# Shaping a nanobody against a bacterial nucleotidyltransferase

The target is a nucleotidyltransferase family protein from an Anaerolineae bacterium, and the sequence used here may be just one domain of it.

Target sequence: MKTQTNVGLGIADIIGNKRDEVLALANKHGAYNVRVFGSVARNEAMPNSDVDFLVEWDFARISPWGGAGLDIELRELLGRSVDVVTIEDLHPLMRSSVLEEAITL

The binder is a 118-residue nanobody, numbered sequentially along its chain rather than by an antibody scheme.

Starting nanobody: QVQLVESGGGLVQAGGSLRLSCAASGSSISNYWIGWYRQAPGKQRDFLAVISDLGIAAYADSVKGRFTISRDNAKNTAYLQMNSLKVEDTAVYYCAASDPDDLSKVYWGQGTQVTVSS

This is the structural model for those sequences.
Amino acid sequence: MKTQTNVGLGIADIIGNKRDEVLALANKHGAYNVRVFGSVARNEAMPNSDVDFLVEWDFARISPWGGAGLDIELRELLGRSVDVVTIEDLHPLMRSSVLEEAITL
Amino acid sequence: QVQLVESGGGLVQAGGSLRLSCAASGSSISNYWIGWYRQAPGKQRDFLAVISDLGIAAYADSVKGRFTISRDNAKNTAYLQMNSLKVEDTAVYYCAASDPDDLSKVYWGQGTQVTVSS
Repeated sequence: MKTQTNVGLGIADIIGNKRDEVLALANKHGAYNVRVFGSVARNEAMPNSDVDFLVEWDFARISPWGGAGLDIELRELLGRSVDVVTIEDLHPLMRSSVLEEAITL
Repeated sequence: QVQLVESGGGLVQAGGSLRLSCAASGSSISNYWIGWYRQAPGKQRDFLAVISDLGIAAYADSVKGRFTISRDNAKNTAYLQMNSLKVEDTAVYYCAASDPDDLSKVYWGQGTQVTVSS
């Protein structure tokens, strides 16, 4: 199948000028220490790649929809699929590499 | 203020299906996010599904693929279609609504009992 070849995309390409909106949505749902990891953080993303977010939850402020609510709003904002996870959600063998590559927004 | 009333609960055999309804009154749901939770005896209330005012849905992993949330703003009603029911799905099911601009307030229904028998 013929596909369009693109240079690897990064945070500037995928999030661009929406950084403050991403952080505002995270705060709205009780998330903080928002980082990007995975292909977007490595400048290896394709045009249809998911965006992987690493967050921490402030349980005193967490919204009623929690991670599901943030997932929905980030999908609406960015026009693409996202994954919103904590360090505890990651497979133990992946944690150190994810933490090393993660970029604070 | 919005008031929510759930219906459609009952007794069903494992493998069966039910559709829950969440009828709203007092306000239009068109600007609300609507979701479903459940609570089994002695357990905390568990998130199941939420649908935004724009119709985008998200699900808990435990029900993904079996449950579908939907909304019909003209009827001021949201639905939870539950398929492939398991005994572990036995619980009181609650509809909830929130204004996406004020997530500190959640409006809850009274709950409807779902009992799945083997």

The site on the target consists of a loop carrying Pro64 and Trp65, a helical stretch from Ala68 to Glu76, and a neighbouring helical patch at Lys28 and His29. Every structure and every change in binding described here is a prediction, not a measurement.

At the start, the nanobody surrounds the target's Trp65 with Trp33 from CDR1, Val50 from CDR2, Ser98 from CDR3 and the framework residues Tyr37 and Phe47. CDR2 runs along the helix, while CDR3 reaches Pro64 and Lys28. Each candidate is built on, and compared with, the best design so far, which we call the template.

## 1. S98E

With S98E, computed binding goes down. The binder's Ser98 lies against the target's Trp65 and hydrogen bonds to it, and glutamate keeps both interactions. The changes are nearby: the binder's Tyr37 loses Trp65 and its hydrogen bond to the Pro64 backbone, while Leu103 trades Lys28 for Trp65. A longer, charged side chain probably disturbs the fit around the indole ring.

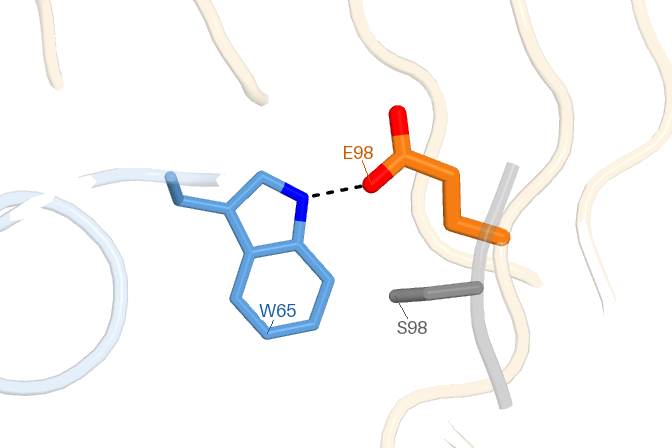
S98E beside Trp65, with the old side chain in gray, the new one in orange and target residues in blue. Each close-up shows one of several predicted models, with close polar atoms joined by dashes; the text goes by what most predictions agree on, which may be fewer bonds.

## 2. A97I + L103F

A97I + L103F ranks about level with the template, which stays in place. In CDR3, Phe103 keeps leucine's contacts with the target's Lys28 and Pro64 and spreads onto His29, Ser63 and Trp65. However, the binder's Ser98 loses its hydrogen bond to Trp65, and Ile97 gives up the faint contact alanine had there. The gains and losses may simply cancel.

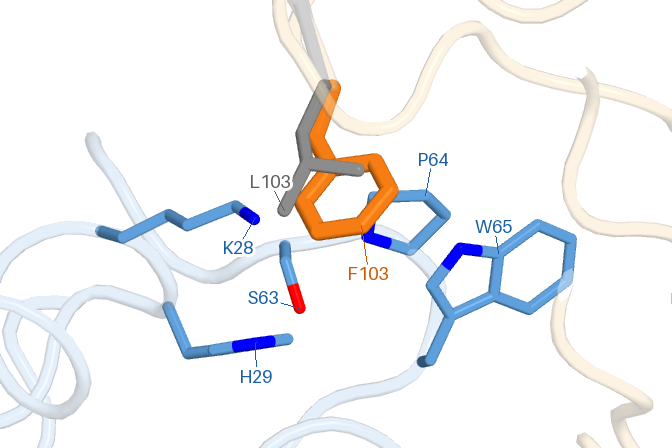
L103F with the target's Lys28, His29, Ser63, Pro64 and Trp65.

## 3. W33V + S52Y + P100N + V106I

W33V + S52Y + P100N + V106I underperforms badly in silico, and no reliable complex is predicted. In the template, Trp33 spans the target's Trp65, Gly69, Ile72 and Glu73, a surface valine is too small to cover. Tyrosine also adds bulk where Ser52 hydrogen bonds to Glu76. Either could be responsible, but the CDR3 edits, at positions touching Lys28 and Pro64, cannot be excluded.

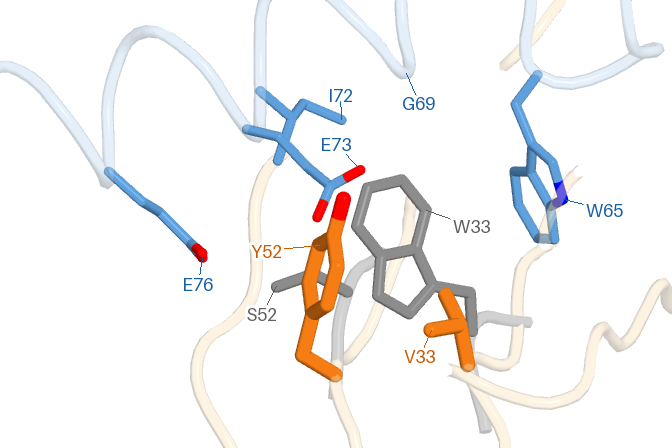
S52Y and W33V with the target's Trp65, Gly69, Ile72, Glu73 and Glu76.

## 4. S52L + A58V

For S52L + A58V, computed binding drops sharply, leaving no dependable pose to inspect. Both edits lie in CDR2. Leucine has no hydroxyl to offer the target's Glu76, and would put a greasy group beside that carboxylate. Valine adds a branch where Ala58 meets the target's Ala68 and Ile72. The lost hydrogen bond is a plausible cause, though the edits are not separated.

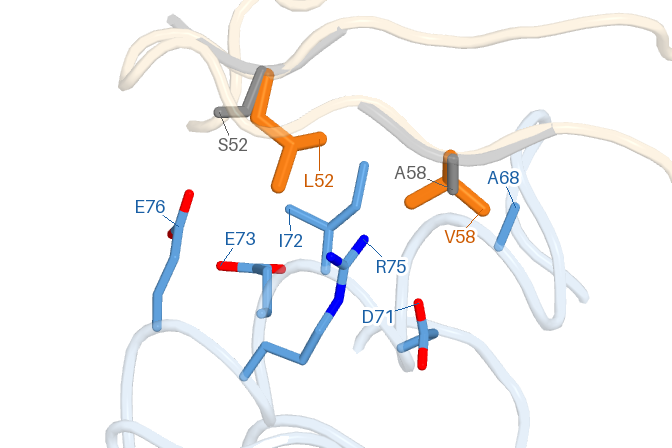
A58V and S52L laid onto the earlier design's pose, near the target's Ala68, Ile72 and Glu76.

## 5. A58H + S98L

A58H + S98L ranks far lower, and its placement on the target is uncertain. Histidine brings a polar ring to the patch formed by the target's Ala68 and Ile72. Leucine removes the hydroxyl that Ser98 presents to Trp65 and demands more room. Together with S98E, this suggests that position 98 prefers a small residue, although histidine may contribute.

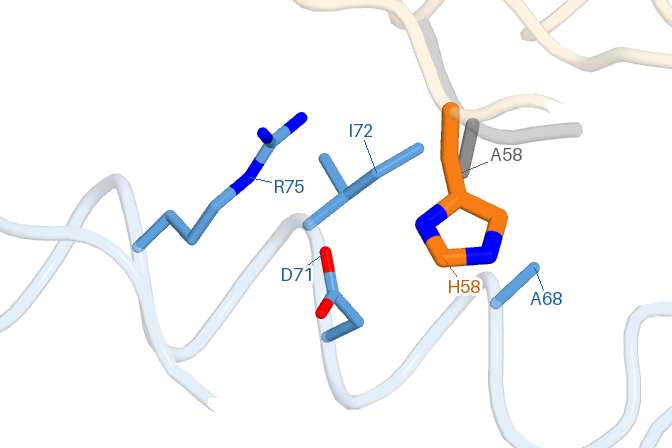
A58H with the target's Ala68, Asp71, Ile72 and Arg75.

## 6. A58Y + P100A

A58Y + P100A outperforms the template in silico and replaces it. Tyr58 keeps alanine's contacts with the target's Ala68 and Ile72 and extends to Asp71, laying a broad ring against the helix. Ala100 gives up the backbone hydrogen bond that proline made to Lys28. The binder's Leu103 also exchanges Lys28 for Trp65, and Tyr37 loses its bond to the Pro64 backbone.

Better coverage of the helix is the likeliest explanation for a gain despite these losses, but the edits arrive together, so the credit is shared.

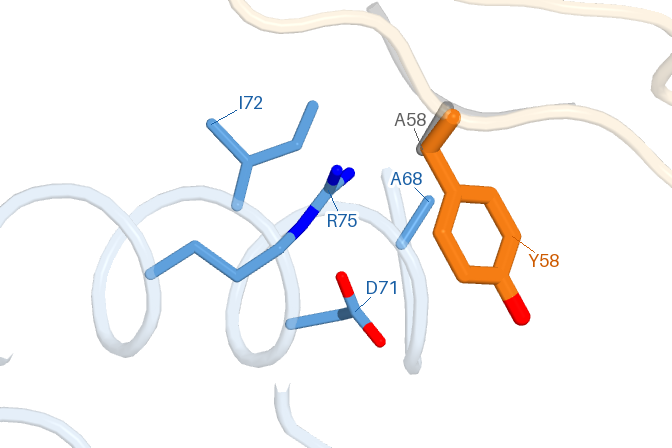
A58Y with the target's Ala68, Asp71, Ile72 and Arg75.

## 7. I34V + Y58R + A96G + A97R

Computed binding falls steeply with I34V + Y58R + A96G + A97R. Arg58 reaches the same target residues as tyrosine and forms a salt bridge with Asp71, but it also sits near the like charge of Arg75. CDR2 loosens: Ser52 and Ile56 lose Glu76, and the Ala57 backbone loses its hydrogen bond to Arg75. Repulsion from Arg75 may outweigh the salt bridge.

Gly96 also has less contact with the target's Trp65 than alanine did, while positions 34 and 97 still only graze it. New contacts from the binder's Tyr37 and Val106 to the target loop evidently do not compensate.

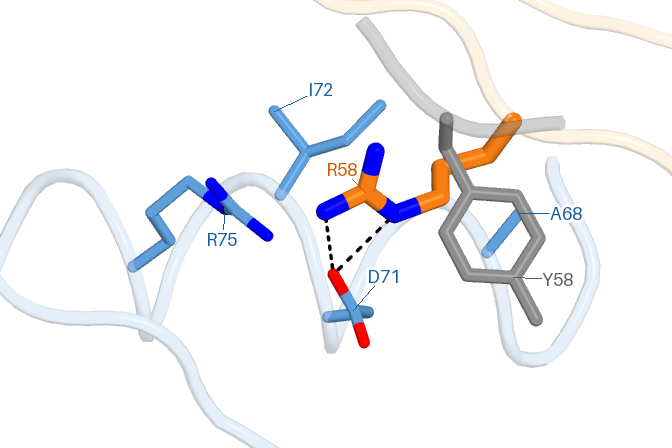
Y58R with the target's Ala68, Asp71, Ile72 and Arg75.

## 8. W33R + I56T + A96S + S104G

W33R + I56T + A96S + S104G ranks well below the template and yields no trustworthy complex. Arginine replaces the broad ring of Trp33, threonine shortens the side chain lying on the target's Ile72 and Glu76, and serine puts a hydroxyl beside Trp65. Ser104 had only brushed Pro64. The combined loss of nonpolar surface is a reasonable suspect.

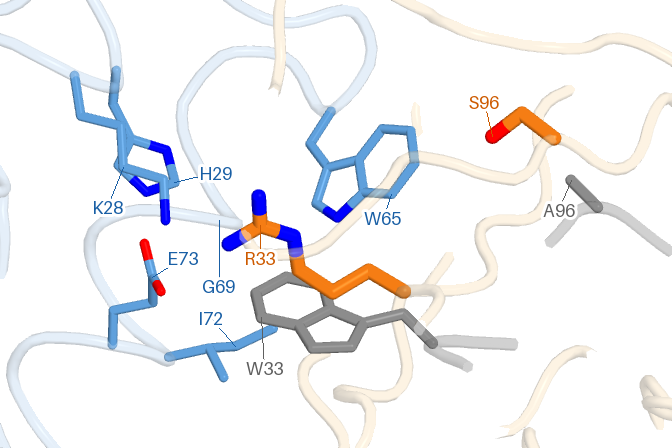
W33R and A96S with target residues including Trp65, Gly69, Ile72 and Glu73.

## 9. I56M

I56M raises computed binding and is carried forward. In CDR2, methionine keeps isoleucine's contacts with the target's Ile72 and Glu76 and adds Arg75. Its long, flexible side chain probably suits the aliphatic stems of these charged helix residues. An unfavorable approach between the binder's Asp53 and the target's Glu76 also disappears. With only one edit, the gain belongs to methionine, whichever effect matters more.

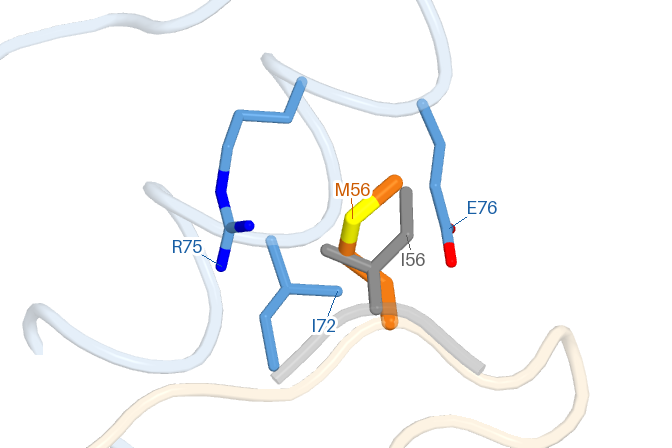
I56M with the target's Ile72, Arg75 and Glu76.

## 10. D53P + G55D + K105D + V106L

D53P + G55D + K105D + V106L ranks higher, and all four edits enter the template. The clearest change is in CDR3, where Leu106 touches both Pro64 and Trp65 of the target, whereas valine reached only Pro64. The binder's Leu103 moves from Trp65 back to Lys28, and Asp105 just brushes Pro64.

Positions 53 and 55 make no persistent target contact before or after, so any effect there is presumably on loop shape or overall charge. Leucine's extra reach is an appealing explanation, but it is not tested alone.

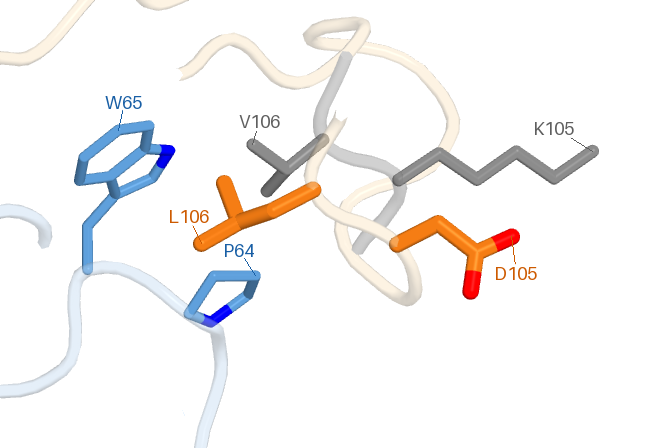
V106L and K105D with the target's Pro64 and Trp65.

## 11. G35I + S52V + Y58L + L106V

G35I + S52V + Y58L + L106V sends computed binding far down, with no convincing pose. Isoleucine adds bulk where Gly35 lies at the edge of the target's Trp65. Valine at 52 cannot hydrogen bond to Glu76, leucine replaces the ring on the helix, and Val106 shortens the reach toward Trp65. With so much disturbed, no single cause stands out.

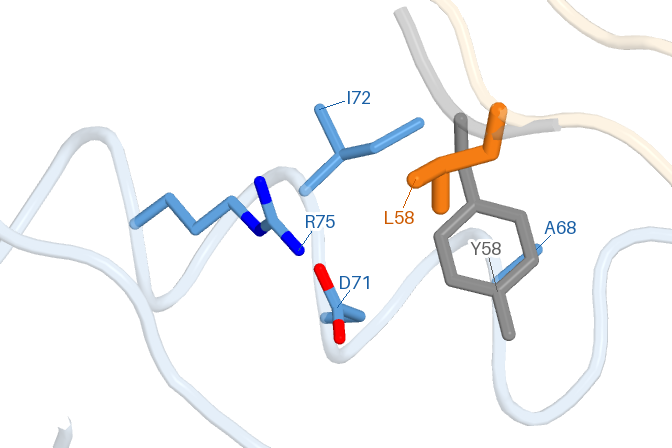
Y58L with the target's Ala68, Asp71, Ile72 and Arg75.

## 12. V50Q + L103Y

V50Q + L103Y heavily underperforms in silico, and the binding geometry is unresolved. Glutamine places a longer, polar side chain where Val50 rests on the target's Trp65. Tyrosine enlarges the residue facing Lys28. Since an aromatic ring at 103 was accommodated in candidate 2, suspicion falls more on glutamine, though that was a different template.

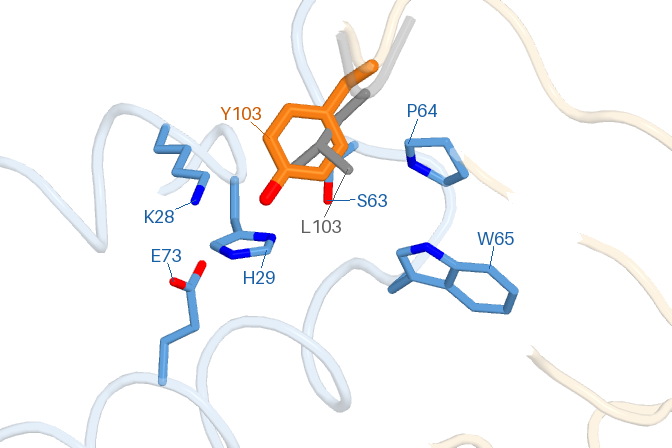
L103Y laid onto the earlier design's pose, with target residues including Lys28, His29, Pro64 and Trp65.

## 13. G35R + L54I + L103F + L106I

The candidate with G35R + L54I + L103F + L106I ranks much lower and has no credible docking arrangement. Arginine puts a large, charged group next to the target's Trp65, where glycine had no side chain at all, so crowding seems likely. The other edits are milder, but they reshape the binder residues touching Glu76, Lys28 and the Pro64–Trp65 loop, and could contribute.

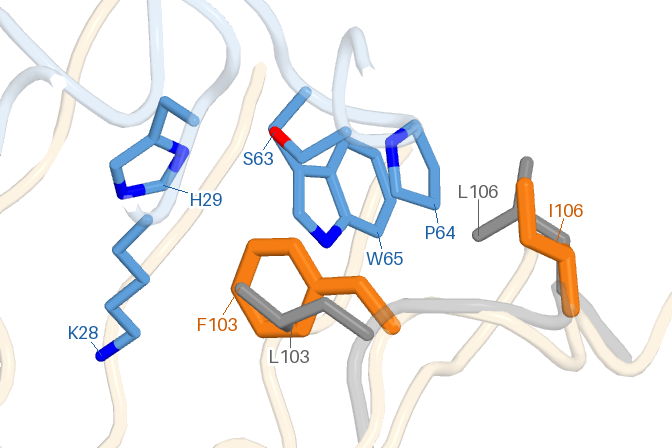
L103F and L106I laid onto the earlier design's pose, with the target's Lys28, His29, Ser63, Pro64 and Trp65.

## 14. M56I + Y58A

Under M56I + Y58A, computed binding goes down by a wide margin. Both positions return to their starting residues: Ile56 no longer reaches the target's Arg75, and Ala58 no longer reaches Asp71. The binder's Tyr37 regains its hydrogen bond to the Pro64 backbone, but that is not enough. The result supports the combined value of Met56 and Tyr58 on the helix.

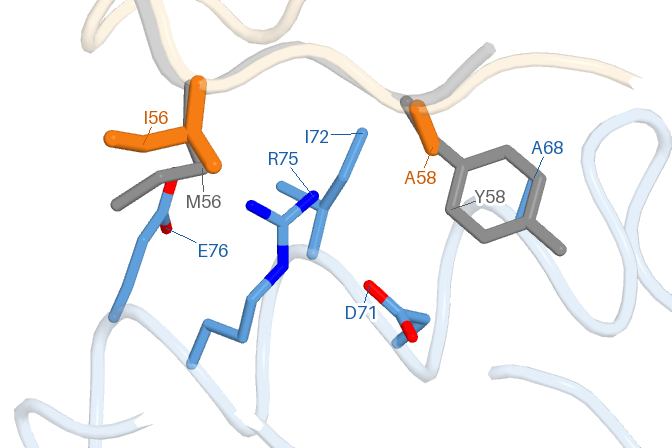
Y58A and M56I with the target's Ala68, Asp71, Ile72, Arg75 and Glu76.

## 15. M56L + Y58A + D99E + D105E

M56L + Y58A + D99E + D105E also ranks far below the template. Leu56 touches the same target residues as methionine, Arg75 included, and the new CDR3 glutamates make no lasting target contact. Ala58 again loses Asp71, and the binder's Tyr37 again recovers its hydrogen bond. This points toward the missing tyrosine ring, although leucine may fit less well than its contacts imply.

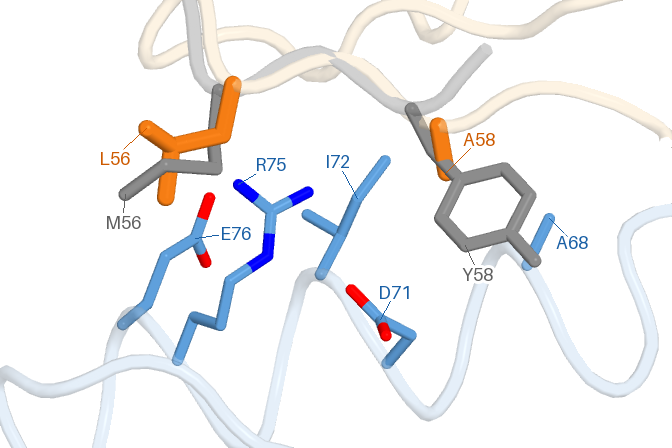
Y58A and M56L with the target's Ala68, Asp71, Ile72, Arg75 and Glu76.

## 16. I34T + Y58S + D105T + L106V

I34T + Y58S + D105T + L106V shows a large drop in computed binding. Ser58 still touches the target's Ala68 and Ile72 and hydrogen bonds to Asp71, and the binder's Tyr37 bond returns. Meanwhile Val106 loses Trp65, and Ser98 no longer lies against that ring. Positions 34 and 105 are marginal to the interface. New hydrogen bonds apparently cannot make up for reduced packing on both helix and loop.

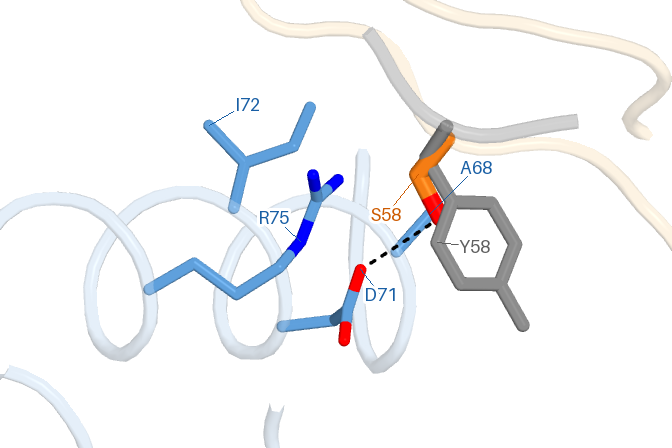
Y58S with the target's Ala68, Asp71, Ile72 and Arg75.

## 17. V50P

V50P underperforms the template in silico. Proline keeps valine's contact with the target's Trp65 and adds Ala68 and Ile72, so the contacts do not explain the decline. It also removes a backbone amide hydrogen and restricts the strand leading into CDR2, which may strain the nanobody.

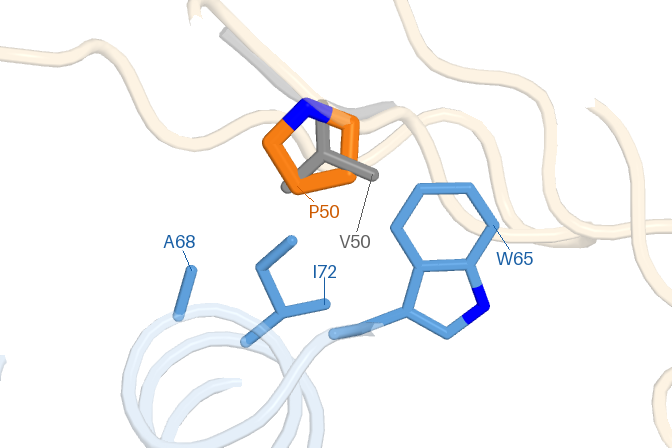
V50P with the target's Trp65, Ala68 and Ile72.

## The final design

The best design is candidate 10, which carries D53P + G55D + I56M + A58Y + P100A + K105D + V106L. It ranks far higher than the starting nanobody, and its interface is predicted with confidence.

Final nanobody: QVQLVESGGGLVQAGGSLRLSCAASGSSISNYWIGWYRQAPGKQRDFLAVISPLDMAYYADSVKGRFTISRDNAKNTAYLQMNSLKVEDTAVYYCAASDADDLSDLYWGQGTQVTVSS

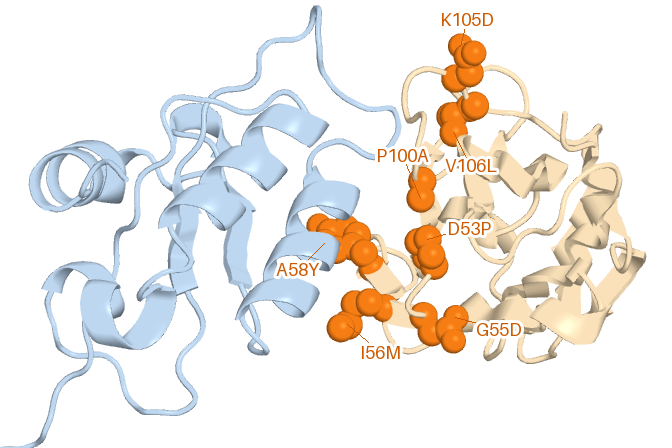
The whole final complex, with the target in pale blue, the binder in pale orange and side chains that differ from the start as orange spheres.

## What this target wants from a binder

The predictions favor a close, largely nonpolar enclosure for the target's Trp65, built from the binder's Trp33, Tyr37, Phe47, Val50 and Leu106, with Ser98 supplying a small hydrogen-bonding partner. Glutamate at 98 and proline at 50 each lower computed binding on their own. Candidates that replace Trp33 or enlarge Gly35 fare poorly, though always alongside other edits.

Along the target helix, the predictions favor tyrosine at binder position 58 over Ala68, Asp71 and Ile72, and flexible methionine at 56 against Ile72, Arg75 and Glu76. Ser52 and the Ala57 backbone provide the hydrogen bonds, with Leu54 resting on Glu76. Every candidate that replaces Ser52 or Tyr58 ranks far lower, again in combination with other edits.

The things to avoid, on this evidence, are bulk or charge crowded against Trp65, a positive charge beside Arg75, and giving up broad packing for an isolated polar contact. The binder's hydrogen bonds to Lys28 and the Pro64 backbone appear dispensable when the helix is well covered.